Sequence changes in an antibody Fv against Mth938 domain-containing protein

The target, Mth938 domain-containing protein: MTSPEIASLSWGQMKVKGSNTTYKDCKVWPGGSRTWDWRETGTEHSPGVQPADVKEVVEKGVQTLVIGRGMSEALKVPSSTVEYLKKHGIDVRVLQTEQAVKEYNALVAQGVRVGGVFHSTC

The starting Fv: VH: EVQLVQSGAEVKKPGESLKISCKGSGYRFKLFLIGWVRQMPGKGLEWMGLIDPLLSTTEYSPSFQGQVTISADKSITTAYLQWSSLKASDTAMYYCARNLSPNQKGGYSWGQGTLVTVSS VL: DIVMTQTPLSSPVTLGQPASISCRSSQSLYNEDVGYVLSWLQQRPGQPPRLLIYEASKRASGVPDRFSGSGAGTDFTLKISRVEAEDVGVYYCMQLLGEPYTFGGGTKVEIK

Here is the predicted structure of the unmutated complex.
């Protein structure tokens, strides 16, 4: 399964190629995507992205995981989450969401098994 | 405050080309989709398509695919709608709309409209 | 395409009386991030459309509380509790769940 390209990004919404759903917060992995629902894990902008938020994408089998921390970079990514990803052998990229989407799509074009979690508002 | 200012009314003949504009101000242009909506005289509203200025991607309603081109120039915060060859049936009011998209919490606004009249 | 069916086509109303406009979609408009992706627009004579209601029931900024939206699934309603002269115009429902985005046919509200 190949990683799907992100087809659209604007404030508070994203589209993933091959998906009928428009996302505000989005998880993507080789062969799929779904809503990143912060209520499932209790995530807030601070202390930020938890290991539980990325676990599903990790379990799909990715070489690289891109985290989009918001269009205004308000979403924190604590070191515990970065260390969780490194422990699983995953190259992690934490970026402002515009840059994160561009990096993610570049990795897709290179044939990398890339996944991501993206926050498209603040 | 968010404003979308469209170019002025146009009177054209069939077969002529046309490019109308929608200039945004008061917000970060690249962060919001710009949609185009047609309203034929005495009729309702029709979504024509949109542009994502950030990724430079477009979507078209099937009814308008191949009939118009939607584009944008981020350096002057302007979106465009253009025809290579106008038809009399293109006579309508054309609106641009910021953030005509699933998530409306970011706020949105409509341009004032551009009346295009195509007649011989 | 998601078909939006709007009734009535015309709603003549006495000043100060309520008006109710129905919109039905050919499929559910639910999105797990946004809720029901259904908006109501007002177009006053000679003006561009204006957002009144988003997410089926939330009033946009600056919209008077006499406007309310309700509904779920495929069945949605816009109510004006007491129609004022400035409320004359055409009202459209619009789905933004799936491309192509589609509008109801419009309901003309006028004072009789």
């Amino acid at each position: 399964m190949t990683s799907p390209e992100i087809a659209s990004l604007s404030w508070g919404q994203m589209k993933v190629k091959g998906s009928n759903t428009t996302y505000k917060d989005c998880k993507v992995w080789p062969g799929g995507s779904r809503t990143w629902d912060w209520r499932e894990t209790g995530t807030e902008h601070s202390p930020g992205v938890q290991p539980a938020d990325v676990k599903e994408v990790v379990e799909k089998g990715v070489q690289t995981l891109v985290i989009g921390r918001g269009m205004s970079e308000a979403l924190k990514v604590p070191s515990s989450t970065v260390e969780y990803l490194k422990k699983h052998g995953i190259d992690v990229r934490v970026l402002q969401t515009e840059q994160a989407v561009k990096e993610y799509n570049a990795l897709v074009a290179q044939g990398v098994r890339v996944g991501g979690v993206f926050h498209s508002t603040c | 405050e968010v404003q979308l200012v469209q170019s002025g009314a146009e009177v054209k003949k069939p077969g002529e080309s046309l490019k109308i504009s929608c200039k945004g101000s008061g917000y970060r242009f690249k962060l919001f989709l710009i949609g185009w909506v047609r309203q034929m005289p005495g009729k309702g509203l029709e979504w024509m398509g949109l542009i994502d200025p950030l990724l430079s991607t477009t979507e078209y309603s099937p009814s308008f695919q191949g009939q118009v081109t939607i584009s944008a120039d981020k350096s002057i915060t302007t979106a465009y709608l253009q025809w290579s060859s106008l038809k009399a049936s293109d006579t309508a009011m054309y609106y641009c709309a910021r953030n005509l998209s699933p998530n409306q919490k970011g706020g949105y606004s409509w341009g004032q409209g551009t009346l295009v009249t195509v007649s011989s | 395409d998601i078909v939006m069916t709007q009734t009535p086509l015309s709603s003549p109303v006495t000043l100060g009386q309520p008006a109710s406009i129905s919109c039905r979609s050919s499929q559910s408009l639910y999105n797990e991030d946004v809720g029901y992706v259904l908006s109501w627009l007002q177009q006053r004579p000679g003006q561009p459309p204006r957002l009144l209601i988003y997410e089926a029931s939330k009033r946009a900024s600056g919209v008077p509380d006499r406007f309310s939206g309700s509904g779920a699934g495929t069945d949605f309603t816009l109510k004006i509790s007491r129609v004022e002269a400035e409320d004359v115009g055409v009202y459209y429902c619009m789905q933004l769940l799936g491309e192509p985005y589609t509008f109801g046919g419009g309901t003309k509200v006028e004072i009789k």

The target site includes strand and loop residues from Ile6 to Lys15, a loop from Thr21 to Asp25, nearby Thr35, Asp37 and Met71, and a helical face bearing Glu98, Val101, Lys102 and Asn105. Binder residues are marked VH or VL, and numbering is sequential along each chain. All structures and binding outcomes here are predictions, with nothing measured.

The starting Fv is the first working design, and it has no reliable pose from which to read contacts. Does VH Asn99 to Ser, in CDR-H3, make it stick better to the target? No, it makes predicted binding worse. The variant cannot be placed reliably either, so contacts offer no explanation.

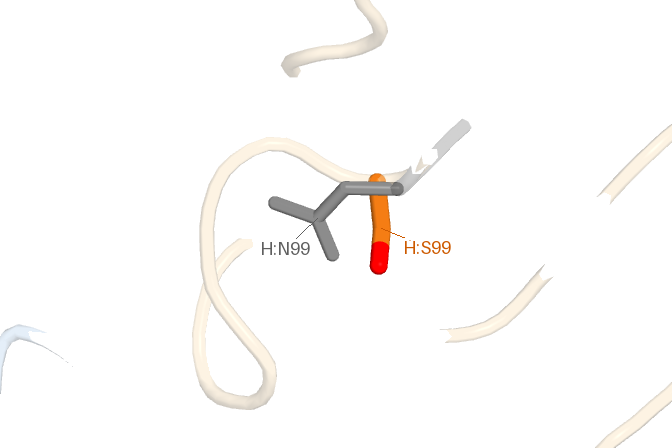
VH Asn99 to Ser, with the old binder laid onto the new pose, the old side chain gray and the new one orange; target residues, blue in close-ups, are too distant to appear here. In every panel, a dashed line is a polar contact in that particular model; the text counts only contacts that most of the models share.

VL Glu32, in CDR-L1, likewise has no assignable partner. Does VL Glu32 to Asp strengthen binding? No, predicted binding stays about the same. The side chain is shorter but equally charged, the pose remains uncertain, and the replacement is not kept.

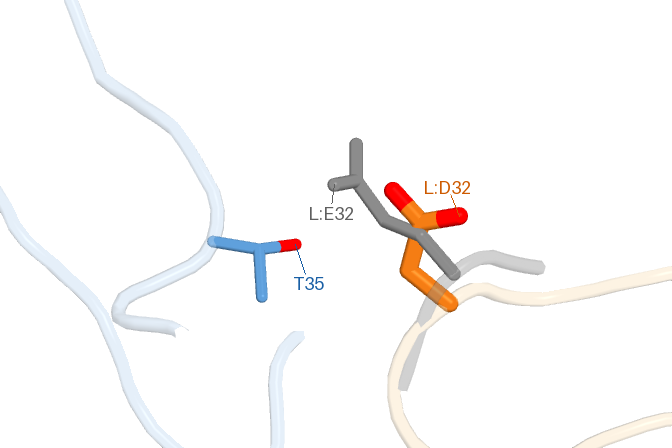
VL Glu32 to Asp, with target Thr35.

VH Gly106, in CDR-H3, has no side chain, and its place against the target is unknown. Does the VH Gly106 to Glu variant lose affinity? No, it gains a great deal of predicted affinity. The complex now has a confident pose, with VH Glu106 lying against target Trp11. Its methylene groups may cover part of the indole ring while its charged tip stays in water. This becomes the working design.

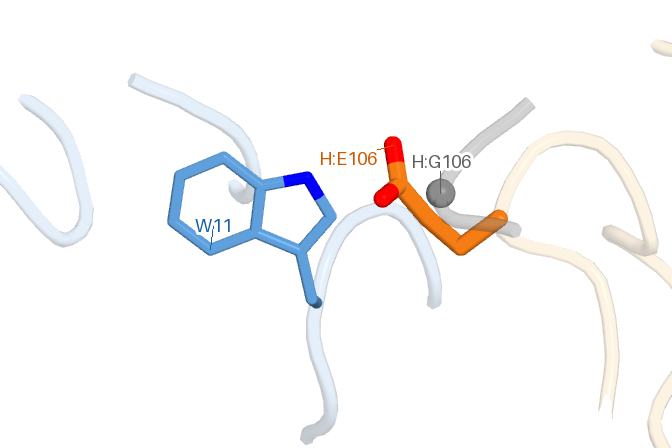
VH Gly106 to Glu, with target Trp11.

In CDR-H2, VH Leu54 rests against target Leu9 and Glu98. Does VH Leu54 to Thr make this a better binder? No, the prediction is for a far worse one, with no dependable pose. Threonine is probably too short and polar to fill this space between strand and helix.

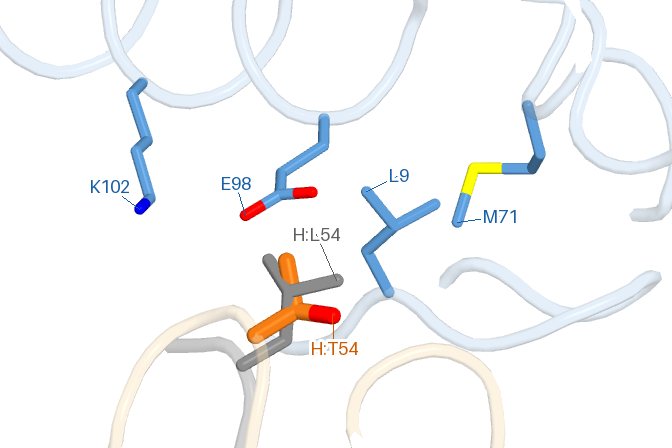
VH Leu54 to Thr, with target Leu9, Met71, Glu98 and Lys102.

VH Asn103, in CDR-H3, hydrogen-bonds to the backbone of target Gly12. It also leans on target Gln13 and bonds to it through its own backbone. Should VH Asn103 to Ser be avoided? Yes, predicted binding drops sharply. The pose becomes uncertain, perhaps because serine cannot reproduce the amide's reach and hydrogen bonding.

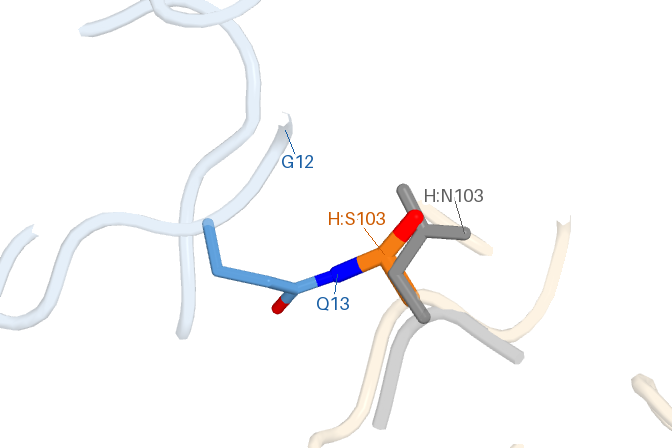
VH Asn103 to Ser, with target Gly12 and Gln13.

In the same loop, VH Ser101 hydrogen-bonds to target Gln13. Does VH Ser101 to Lys make the binder stick better? No, it makes modelled binding far worse, and the Fv loses its defined placement. A long, charged side chain may not fit where the small hydroxyl sits.

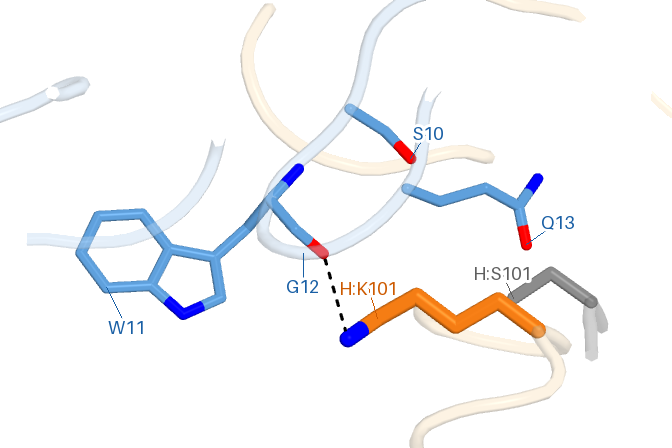
VH Ser101 to Lys, with target Ser10, Trp11, Gly12 and Gln13.

In the working design, VH Asn99 also hydrogen-bonds to target Gln13. Does VH Asn99 to Tyr strengthen binding? No, predicted binding gets much weaker, and no trustworthy pose remains. Since the smaller serine also fares worse in the starting Fv, this position seems to suit asparagine's particular size and polar groups.

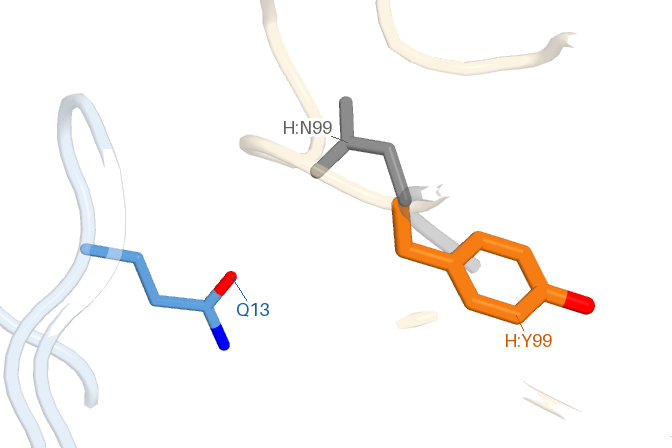
VH Asn99 to Tyr, with target Gln13.

The VH Ser101 to Pro variant replaces the hydroxyl-bearing side chain beside target Gln13 with a ring. Does it lose affinity? Yes, much of the predicted affinity is lost, along with a clear pose. Proline cannot donate a hydrogen bond and restricts the backbone, so it may distort CDR-H3.

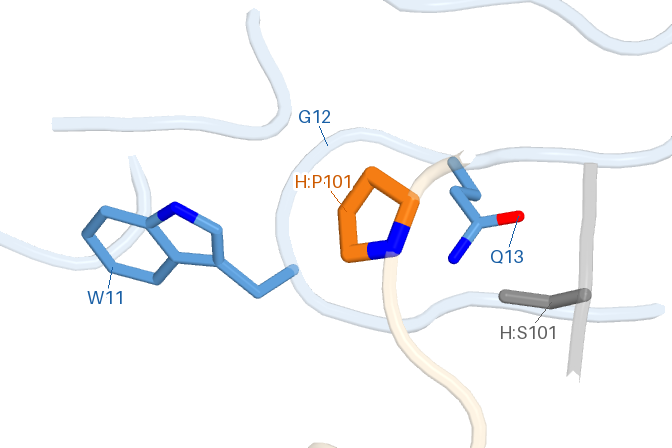
VH Ser101 to Pro, laid onto the earlier design's pose, with target Trp11, Gly12 and Gln13.

VH Glu106 lies against target Trp11. Does VH Glu106 to Ile make this a better binder? No, it is computed to be far worse, and its placement is unresolved. Hydrophobicity alone apparently does not suffice beside this ring. With both glycine and isoleucine well behind, glutamate's reach, charge or effect on loop shape may be what matters.

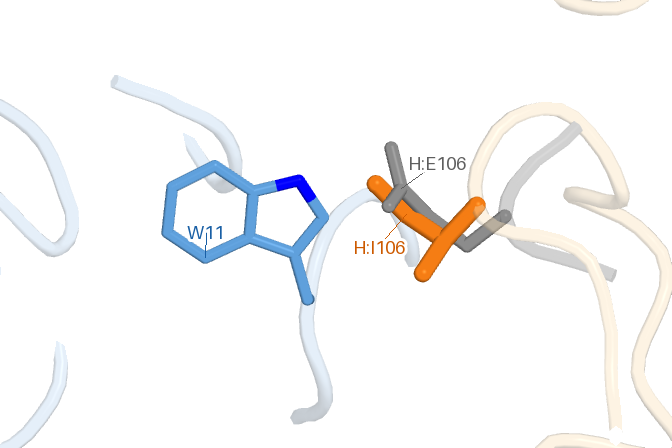
VH Glu106 to Ile, with target Trp11.

VL Asn31, in CDR-L1, only grazes target Thr22. Should VL Asn31 to Tyr be avoided? Yes, predicted binding falls steeply and the pose is no longer reliable. So faint a contact does not explain the loss, although a bulky ring could crowd the facing loops.

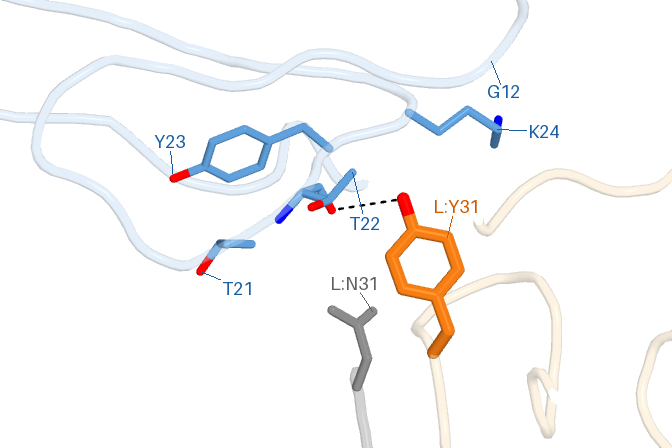
VL Asn31 to Tyr, with target Gly12 and Thr21 through Lys24.

VH Asn103 to Asp keeps the shape of the residue that bonds to target Gly12 and Gln13. Does it help the binder stick? No, it makes predicted binding far worse, leaving no settled pose. Aspartate adds a charge and cannot donate a side-chain hydrogen bond to a backbone carbonyl. Together with serine, it suggests a need for a neutral donor of asparagine's length.

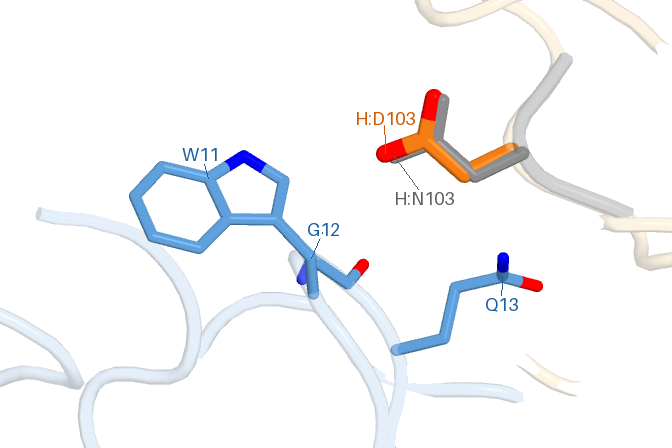
VH Asn103 to Asp, with target Trp11, Gly12 and Gln13.

VL Asp33, in CDR-L1, brushes target Thr22, Tyr23, Lys24 and Thr35. Does VL Asp33 to Ala strengthen binding? No, modelled binding gets much weaker, and the Fv cannot be placed with confidence. Those light contacts hardly account for this, but the carboxylate may shape the loop or complement the charge of target Lys24.

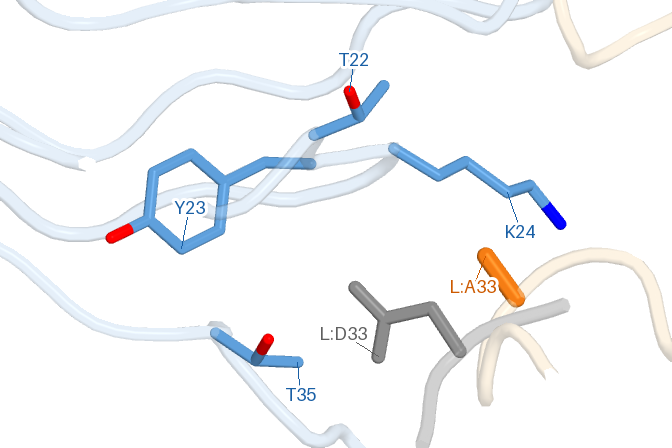
VL Asp33 to Ala, with target Thr22, Tyr23, Lys24 and Thr35.

VH Leu54 to Ile moves the branch point of the side chain touching target Leu9 and Glu98. Does this variant lose affinity? No, it gains predicted affinity. Isoleucine keeps both partners, although a hydrogen bond from VH Asp52 to target Ser8 disappears. The contacts leave the gain unexplained, but the contrast with similarly branched threonine suggests that nonpolar bulk matters here. VH Ile54 joins VH Glu106 in the working design.

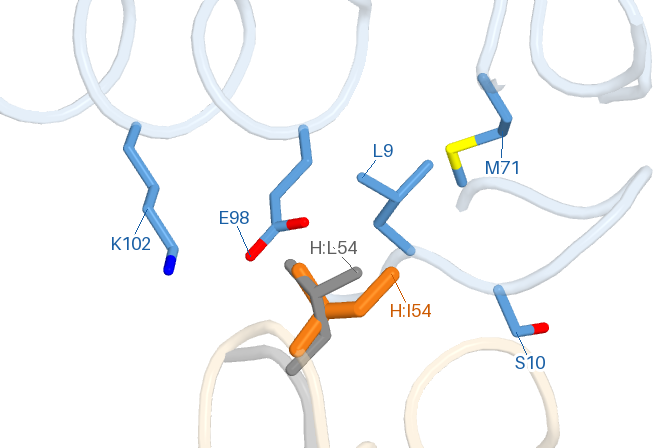
VH Leu54 to Ile, with target Leu9, Ser10, Met71, Glu98 and Lys102.

VH Ser101 still hydrogen-bonds to target Gln13. Does VH Ser101 to Asp make this a better binder? No, it is predicted to be a worse one. Aspartate keeps a hydrogen bond to that glutamine and also presses against it, so the cost may lie in partly burying a charge. With lysine and proline, this points to a preference for a small, neutral residue that leaves the backbone free.

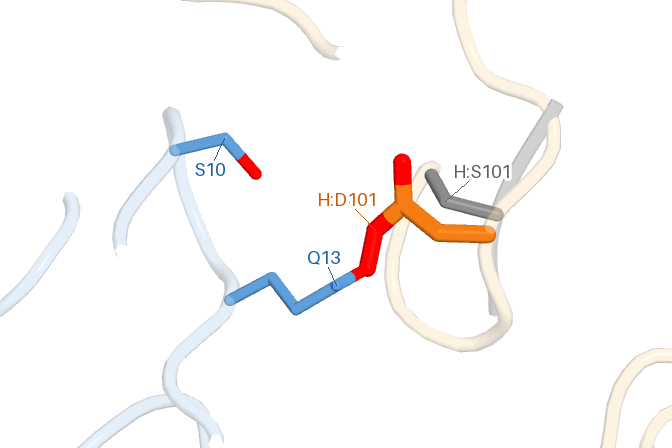
VH Ser101 to Asp, with target Ser10 and Gln13.

VH Leu55, in CDR-H2, nestles among target Ser8, Leu9, Val101 and Lys102. Should VH Leu55 to Val be avoided? Yes, computed binding drops a long way, and no convincing pose emerges. Valine is also nonpolar, but probably too short to reach both strand and helix.

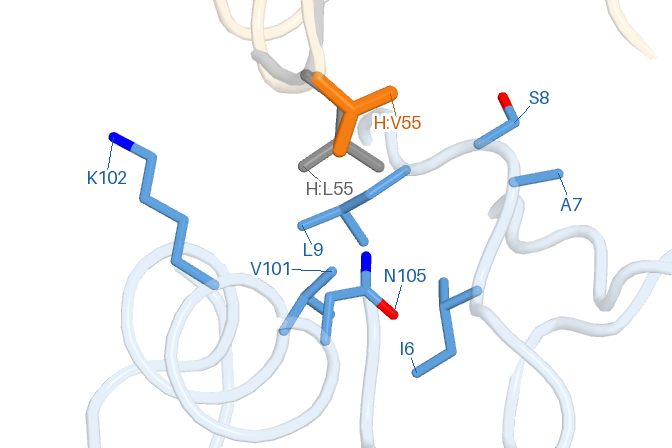
VH Leu55 to Val, with target Ile6 through Leu9, Val101, Lys102 and Asn105.

VL Val34, in CDR-L1, makes no consistent contact with the target. Does VL Val34 to Phe make the binder stick better? Yes, it greatly improves predicted binding. The ring lies against target Thr22, Tyr23 and Lys24, probably filling space that valine cannot reach. Elsewhere, VL Asn31 gains a hydrogen bond to the backbone of target Thr22, and VH Leu55 now touches target Ile6. These gains appear to outweigh the costs: VL Glu32 approaches the like charge of target Asp37, VH Leu31 loses contact with target Met71, and VH Ser101 loses its hydrogen bond to target Gln13. The replacement enters the working design.

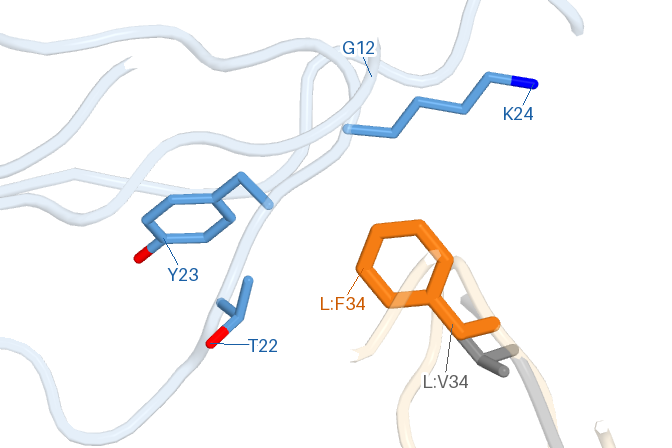
VL Val34 to Phe, with target Gly12, Thr22, Tyr23 and Lys24.

The best design overall combines VH Gly106 to Glu, VH Leu54 to Ile and VL Val34 to Phe. It has a confidently modelled interface and is predicted to bind far better than the starting Fv.

Its sequence: VH: EVQLVQSGAEVKKPGESLKISCKGSGYRFKLFLIGWVRQMPGKGLEWMGLIDPILSTTEYSPSFQGQVTISADKSITTAYLQWSSLKASDTAMYYCARNLSPNQKEGYSWGQGTLVTVSS VL: DIVMTQTPLSSPVTLGQPASISCRSSQSLYNEDFGYVLSWLQQRPGQPPRLLIYEASKRASGVPDRFSGSGAGTDFTLKISRVEAEDVGVYYCMQLLGEPYTFGGGTKVEIK

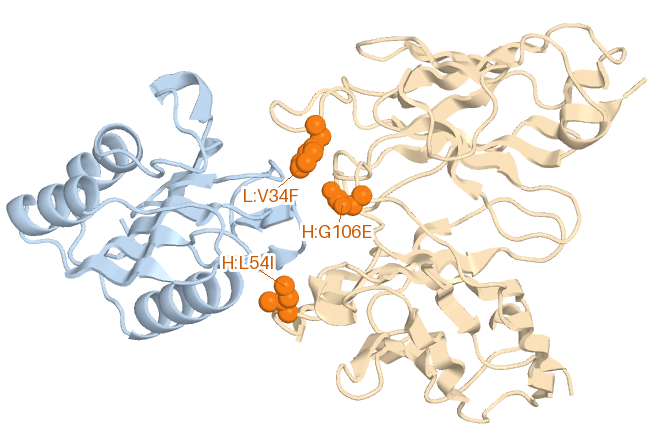
The whole final complex, with the target pale blue, the binder pale orange and the side chains that differ from the start as orange spheres.

Against this target, the predictions favor substantial aliphatic side chains where the strand around Leu9 meets the helix, with isoleucine at VH 54 and leucine at VH 55. Target Trp11 is covered by VH Leu31, Phe32 and Glu106. Near target Gly12 and Gln13, the preference is for compact, neutral polar residues: VH Asn99, Ser101 and Asn103. The target loop from Thr22 to Lys24 suits an aromatic ring at VL 34, with VL Asn31 and Asp33 bonding to that loop's backbone. Modelled salt bridges from VH Lys30 to target Glu98 and from VL Glu99 to target Lys15 add to the interface, though no design tests them.

The predictions disfavor shorter side chains at VH 54 and 55, charge or proline at VH 101, and glycine or isoleucine at VH 106. They also argue against giving up the amides at VH 99, VH 103 and VL 31 or the carboxylate at VL 33, even where a residue's direct contact looks slight.